Tuning a minibinder against a bacterial GIY-YIG domain-containing protein

The starting design is a helical minibinder of 74 residues that lays its first two helices against a bacterial GIY-YIG domain-containing protein.

Target sequence: MKQPAIYVISNVHNTVLYIGVTSNLVQRIYQHKEKLIGGYSAKYNLTKLVYFELFNDMENVIVREKRLKQWHRRWKNRLIGGVNPNWRDLYPDII

Starting binder: ESEEEAMEIFLLLAEILTTLIRVYRRGARSPAVRRQINGLKSLLVEFAEEYGGSVESAVSSFMSYVEELEEEDQ

Folding the sequences together gives this model.
Amino acid sequence: MKQPAIYVISNVHNTVLYIGVTSNLVQRIYQHKEKLIGGYSAKYNLTKLVYFELFNDMENVIVREKRLKQWHRRWKNRLIGGVNPNWRDLYPDII
Amino acid sequence: ESEEEAMEIFLLLAEILTTLIRVYRRGARSPAVRRQINGLKSLLVEFAEEYGGSVESAVSSFMSYVEELEEEDQ
Repeated sequence: MKQPAIYVISNVHNTVLYIGVTSNLVQRIYQHKEKLIGGYSAKYNLTKLVYFELFNDMENVIVREKRLKQWHRRWKNRLIGGVNPNWRDLYPDII
Repeated sequence: ESEEEAMEIFLLLAEILTTLIRVYRRGARSPAVRRQINGLKSLLVEFAEEYGGSVESAVSSFMSYVEELEEEDQ
């Protein structure tokens, strides 16, 4: 794996969030934006990258993902807003 | 929120910031990652002010550790 990462994508209105993991953040977000990944993210048109974390290993990614998924939505919003106050699409920043 | 809940939130935020700093130091030195680090620092300060007490003390001690972590070690 080249770059373990956690990411959060949202719809335009930031009302639906999806937390995912990957070893290639740029490719994965591209796939979401092109609707190449089906399911929940495609159903709700989740294509805006609002948050990401980079890791050195996948074990820590998996542990972090489980903890973040269990957080109350209020705290997920506060974490994202802390690092991305305008809730902008961060995709231009990683390509 | 209870003090116990606030401490659990602090611990996760601390893990996130520690991980980002280590990744940043090892080569992912992009402006985007630096911005995330700074945002998390600001969030931790706000969190300490909001909850006070043991949470504020823990954040203060952790921020001192962050300063050590950000220095290059040879």

On helix 1, binder I9, L12 and L13 gather around target W71, and binder E15 pairs with target R64 and R67. Farther along, binder I16 touches target E53, R64 and L79, while binder T19 and V23 meet target F55. On helix 2, binder Q36 hydrogen-bonds to the backbone of target F52, binder F47 rests against target W75, and binder R35 and E50 form salt bridges with target D93 and R78, respectively.

All structures and outcomes here come from computation, not from an assay.

Problem: Does L12F+E15D disrupt the binder's association with the target?

Solution: No, predicted association improves, and this becomes the best design so far. Binder L12 touches target R67 and W71, whereas the larger F12 also reaches R64 and L68, so its ring may fill this patch better. The shorter D15 keeps the salt bridge to target R64 but gives up the backbone hydrogen bond there and the bridge to R67. Neither mutation can be credited alone.

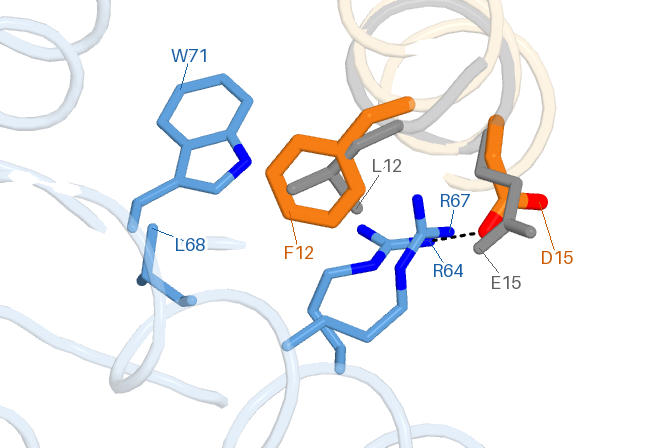
L12F+E15D, with old side chains in gray, new ones in orange, and target R64, R67, L68 and W71 in blue. The close-ups each come from a single predicted structure, whose polar contacts are dashed; a bond that most other predictions lack is treated as absent in the text.

Problem: Is D15S+I16Y worth synthesizing if my goal is tighter binding?

Solution: No, it is predicted to bind far worse. Serine reduces the salt bridge with target R64 to a hydrogen bond. Binder Y16 gains a hydrogen bond to the backbone of target L54 but loses isoleucine's packing against R64 and L79. Binder T19 and V23 also lose contacts, suggesting that the bulky ring displaces helix 1.

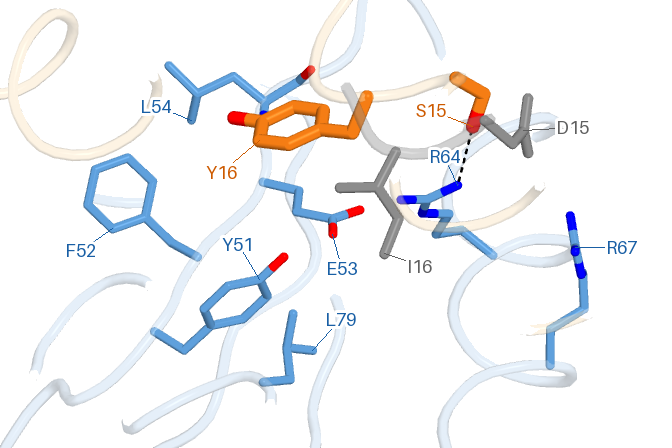
D15S+I16Y beside target E53, L54, R64 and L79.

Problem: Is it true, as my colleague thinks, that L13F+Q36N binds more poorly than the best design so far?

Solution: Yes, predicted binding is far poorer, and the candidate cannot be placed reliably on the target. Asparagine may be too short to keep glutamine's hydrogen bond to target F52, and phenylalanine may crowd target W71 where leucine fits.

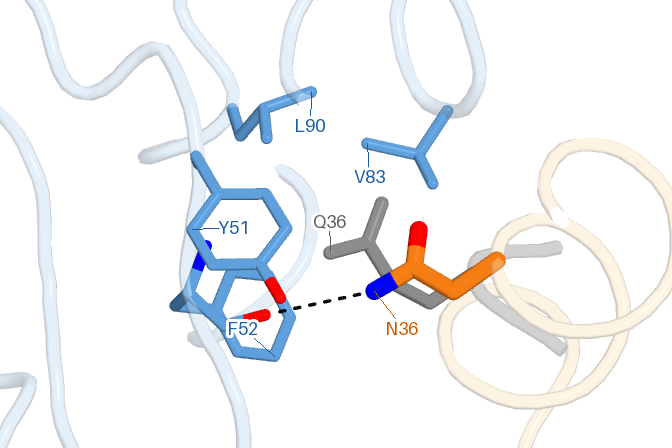
Q36N near target Y51, F52, V83 and L90.

Problem: What verdict would you give D15E+S61D for binding the target?

Solution: Unfavourable; predicted binding goes down. The longer acid at binder position 15 pairs with target R67 instead of R64. Binder position 61, on helix 3, makes no lasting contact before or after, so the switched salt bridge is the likelier cause, though it is not isolated.

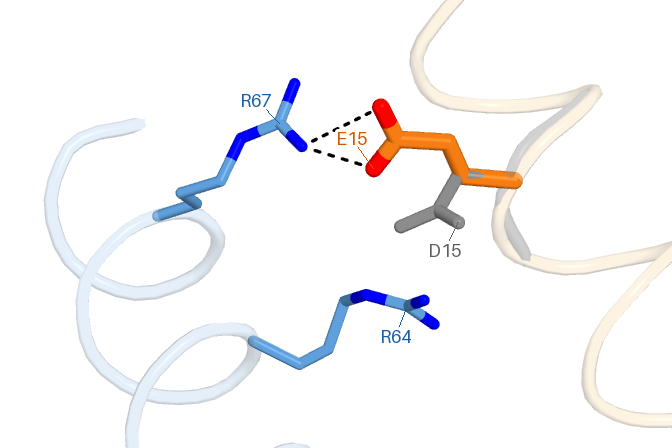
D15E with target R64 and R67.

Problem: How would R35T+L43P change the binder's engagement with the target?

Solution: It greatly weakens modelled engagement, leaving no dependable bound structure. Threonine lacks the charge that pairs binder R35 with target D93. Proline replaces a leucine lying against target R78 and L79, and probably distorts helix 2.

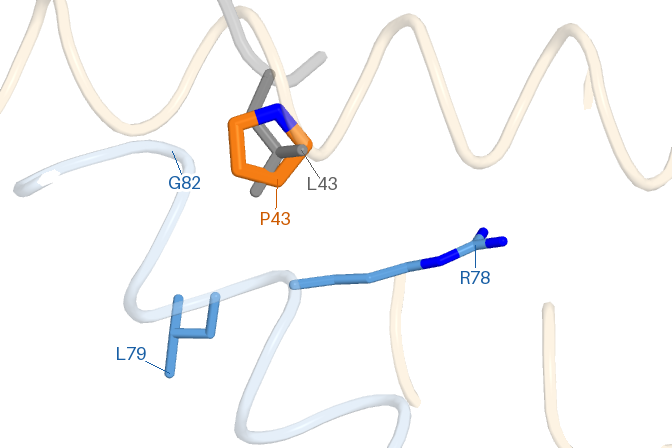
L43P beside target R78, L79 and G82.

Problem: Does F12I+R26K disrupt association with the target?

Solution: Yes, predicted association weakens. Binder I12 still touches target W71 but misses R64, R67 and L68, consistent with a need for phenylalanine's reach. On the same helix, K26 only grazes target N56, where arginine packs, and binder T19 loses its hydrogen bond to target R64.

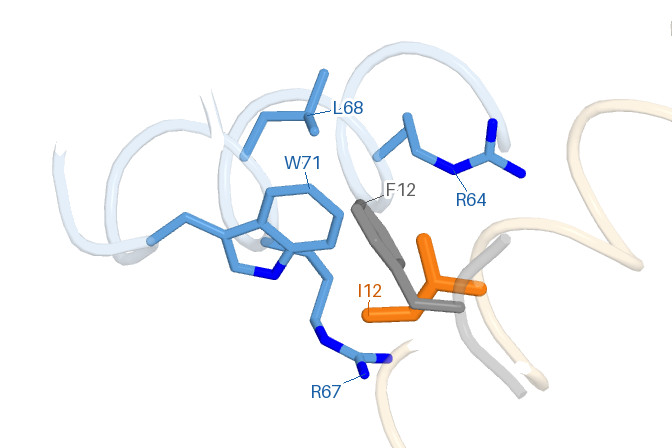
F12I among target R64, R67, L68 and W71.

Problem: Is F12W+T19W worth making for tighter binding?

Solution: No, it is expected to bind far worse, and its placement is uncertain. Binder F12 and T19 already fit against target residues around R64, so tryptophans may be too large here. Threonine's hydroxyl, a likely partner for that arginine, also disappears.

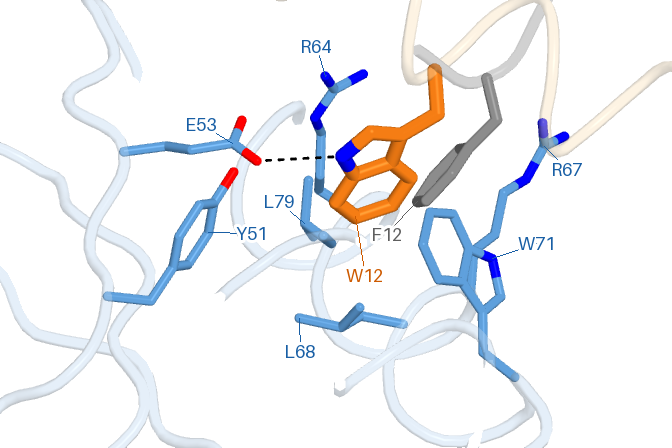
F12W amid target R64, R67, L68 and W71.

Problem: My colleague thinks G39Y+Y51M binds more poorly than the best design so far. Is that so?

Solution: Yes, computed binding is much poorer, with no trustworthy arrangement of the complex. Binder G39, on helix 2, sits just against target G82 and V83, where a ring may have no room. Binder Y51 only brushes target W75 before its replacement.

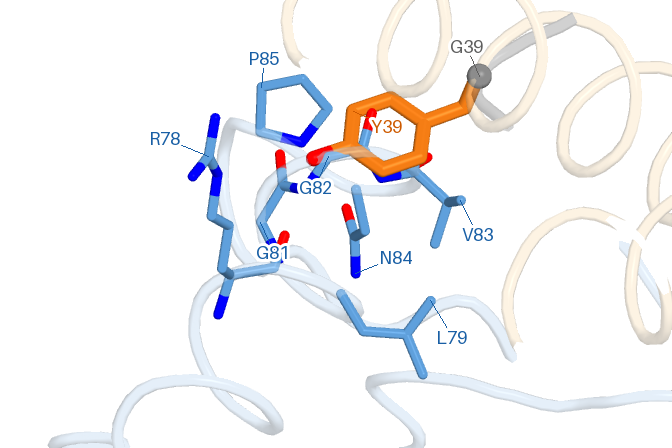
G39Y laid onto the earlier design's pose, near target L79, G82 and V83.

Problem: What is your verdict on S2D+V23P?

Solution: Very unfavourable; predicted binding falls sharply and the docking is unresolved. Binder S2 lies in a loop without steady target contact, while V23 nestles against target L54 and F55. Proline lacks the backbone hydrogen that a helix uses, making V23P the more plausible cause.

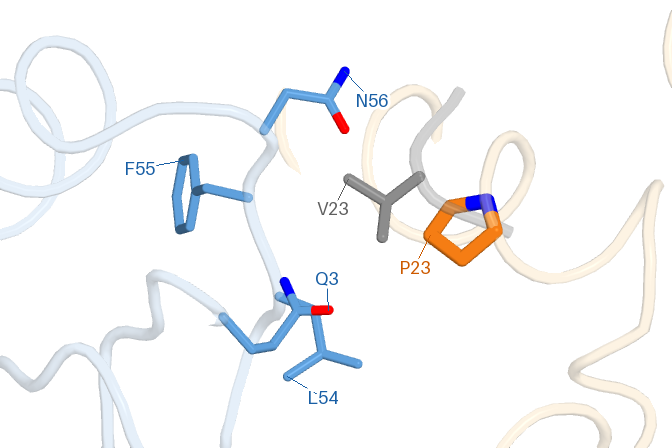
V23P next to target L54, F55 and N56.

Problem: How would I9Y+L43K change engagement?

Solution: It weakens predicted engagement greatly, and the new contacts cannot be read with confidence. Binder I9 leans on target W75, and binder L43 on target R78 and L79. Tyrosine may crowd the first site, while lysine would bring a positive charge close to an arginine at the second.

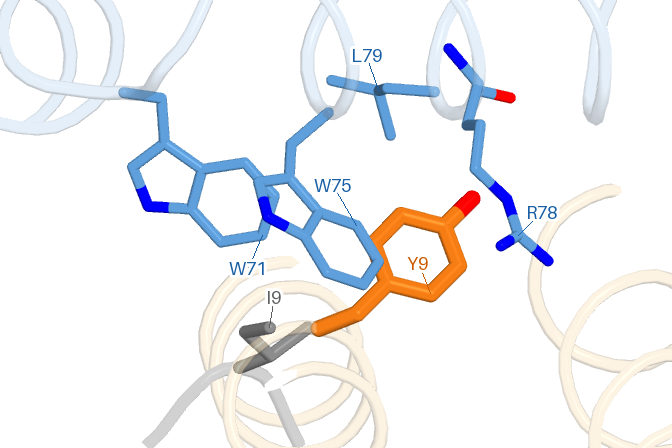
I9Y with target W71, W75, R78 and L79.

Problem: Does E5A+L40F disrupt association?

Solution: Yes, modelled association is severely disrupted. Alanine removes a faint contact between helix 1 and target W75. On helix 2, F40 adds target Y51 and L79 to leucine's contact with V83, but binder F12, I16 and T19 lose their links to target L68, L79 and R64, respectively. The ring may gain its contacts at the expense of helix 1.

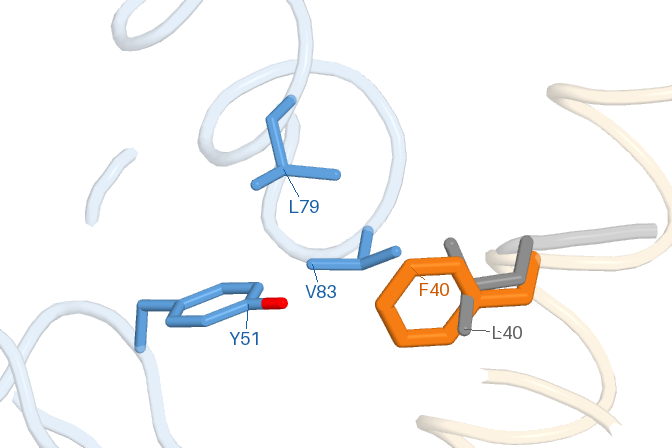
L40F against target Y51, L79 and V83.

Problem: Would R26N+G39Y be worth synthesizing as a tighter binder?

Solution: No, predicted binding is far worse, and no reliable complex emerges. Asparagine shortens the binder side chain that reaches target N56, and tyrosine again puts bulk where helix 2 passes close to target G82 and V83.

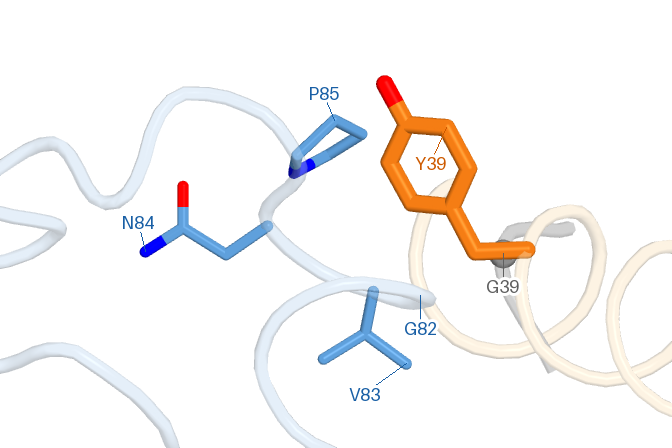
G39Y near target G82, V83, N84 and P85.

Problem: Is my colleague correct that A32I+E49R binds more poorly than the best design so far?

Solution: No, it is predicted to bind more strongly, and both helix 2 mutations are carried forward. Binder I32 keeps alanine's contact with target D93 and adds F52, a plausible hydrophobic gain. Binder position 49 has no steady contact either way, though its charge reversal could contribute. The improvement comes despite some lost packing at binder I16, L40 and L43.

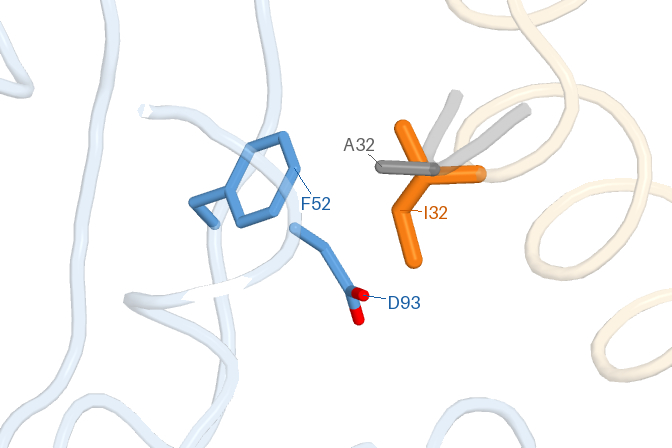
A32I beside target F52 and D93.

Problem: What verdict does Q36L+L43Y earn?

Solution: Strongly unfavourable; computed binding drops steeply and the binder's position becomes uncertain. Leucine's side chain cannot make glutamine's hydrogen bond to the backbone of target F52, and tyrosine may fit poorly where binder L43 meets target R78.

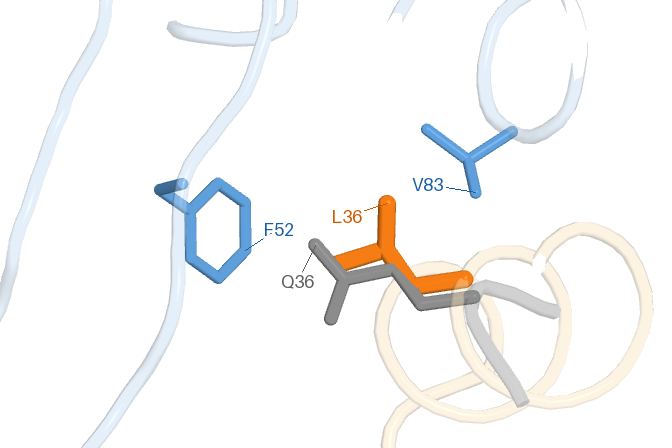
Q36L with target F52 and V83.

Problem: How would G39Y+E46K alter engagement?

Solution: It leaves predicted engagement much weaker, without a credible bound structure. Lysine reverses a binder charge at the edge of target R78, inviting repulsion. G39Y now fares badly with three different partners, which points to crowding at target G82 and V83, although none of these candidates isolates it.

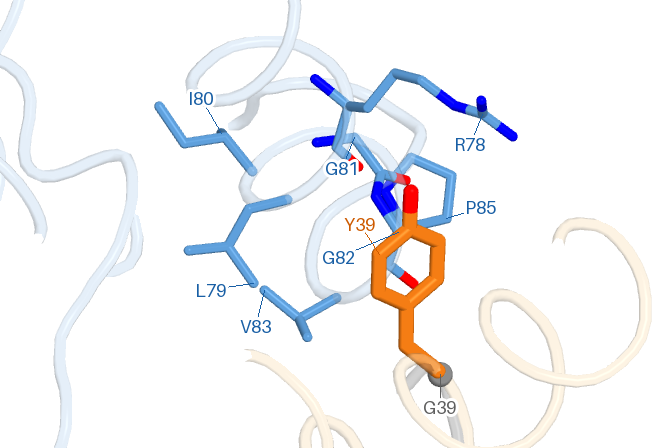
G39Y laid onto the earlier design's pose, beside target R78, G82 and V83.

Problem: Does T19L+V23Q disrupt association?

Solution: Yes, predicted association is far weaker, and the binding geometry is unsettled. Binder T19 and V23 both lie against target F55, with V23 also meeting target L54. Leucine may be too bulky at the first position and glutamine too polar at the second.

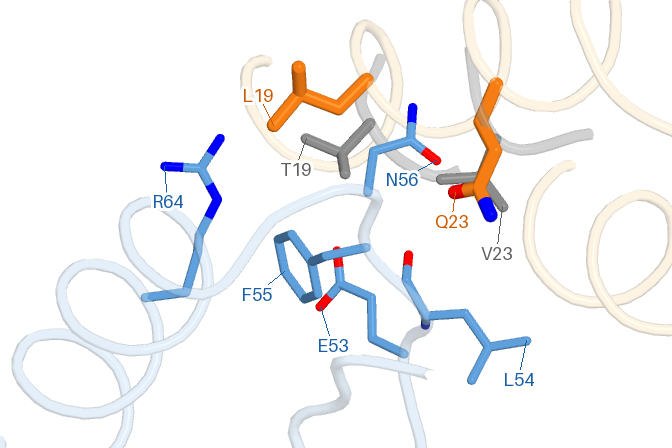
T19L+V23Q near target L54, F55, N56 and R64.

Problem: Is V33Q+F47Y worth synthesizing for tighter binding?

Solution: Yes, likely so; it is predicted to bind far better and becomes the best design so far. On helix 2, Q33 skims target L54 as valine does, and Y47 keeps phenylalanine's packing against target W75. Binder E1 loses its salt bridge to target R74 and its hydrogen bond to W75. These contacts do not explain the gain.

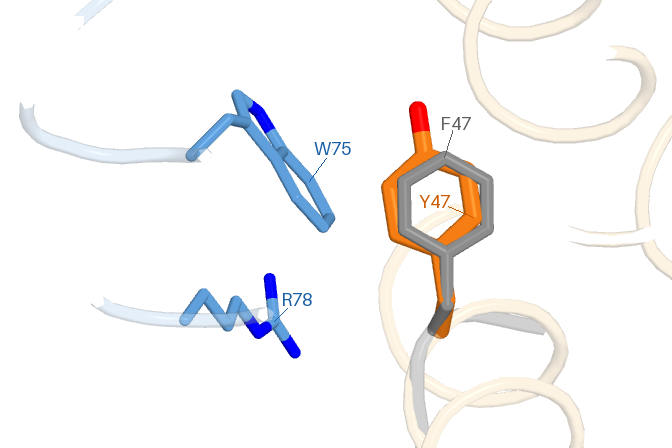
F47Y beside target W75 and R78.

The best design overall carries L12F+E15D+A32I+V33Q+F47Y+E49R. It has a confidently modelled interface and is predicted to bind far better than the start.

Final binder: ESEEEAMEIFLFLADILTTLIRVYRRGARSPIQRRQINGLKSLLVEYAREYGGSVESAVSSFMSYVEELEEEDQ

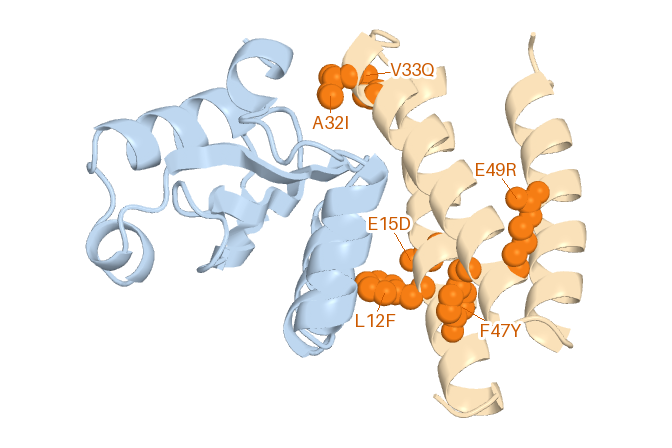
The final complex, with the target pale blue, the binder pale orange, and side chains that differ from the start as orange spheres.

On binder helix 1, the predictions favor phenylalanine at 12 against target R64, R67, L68 and W71, with a short acid at 15 paired to target R64. Medium-sized hydrophobic side chains at 9, 13 and 16 cover target W75, W71 and L79, and compact T19 and V23 suit the surface around target F55.

On helix 2, they favor isoleucine at 32 and a hydrogen-bonding glutamine at 36 beside target F52, glycine at 39, leucine at 43, and an aromatic ring at 47 against target W75, best as tyrosine together with binder Q33. Charges complement the target, with binder R35 facing target D93 and binder E46 and E50 facing target R78.

Because the mutations come in pairs, single-position preferences remain inferences. Within that limit, the predictions disfavor proline in the contacting helices, large rings at 16, 19, 39 and 40, tryptophan or isoleucine at 12, and lysine near target R78.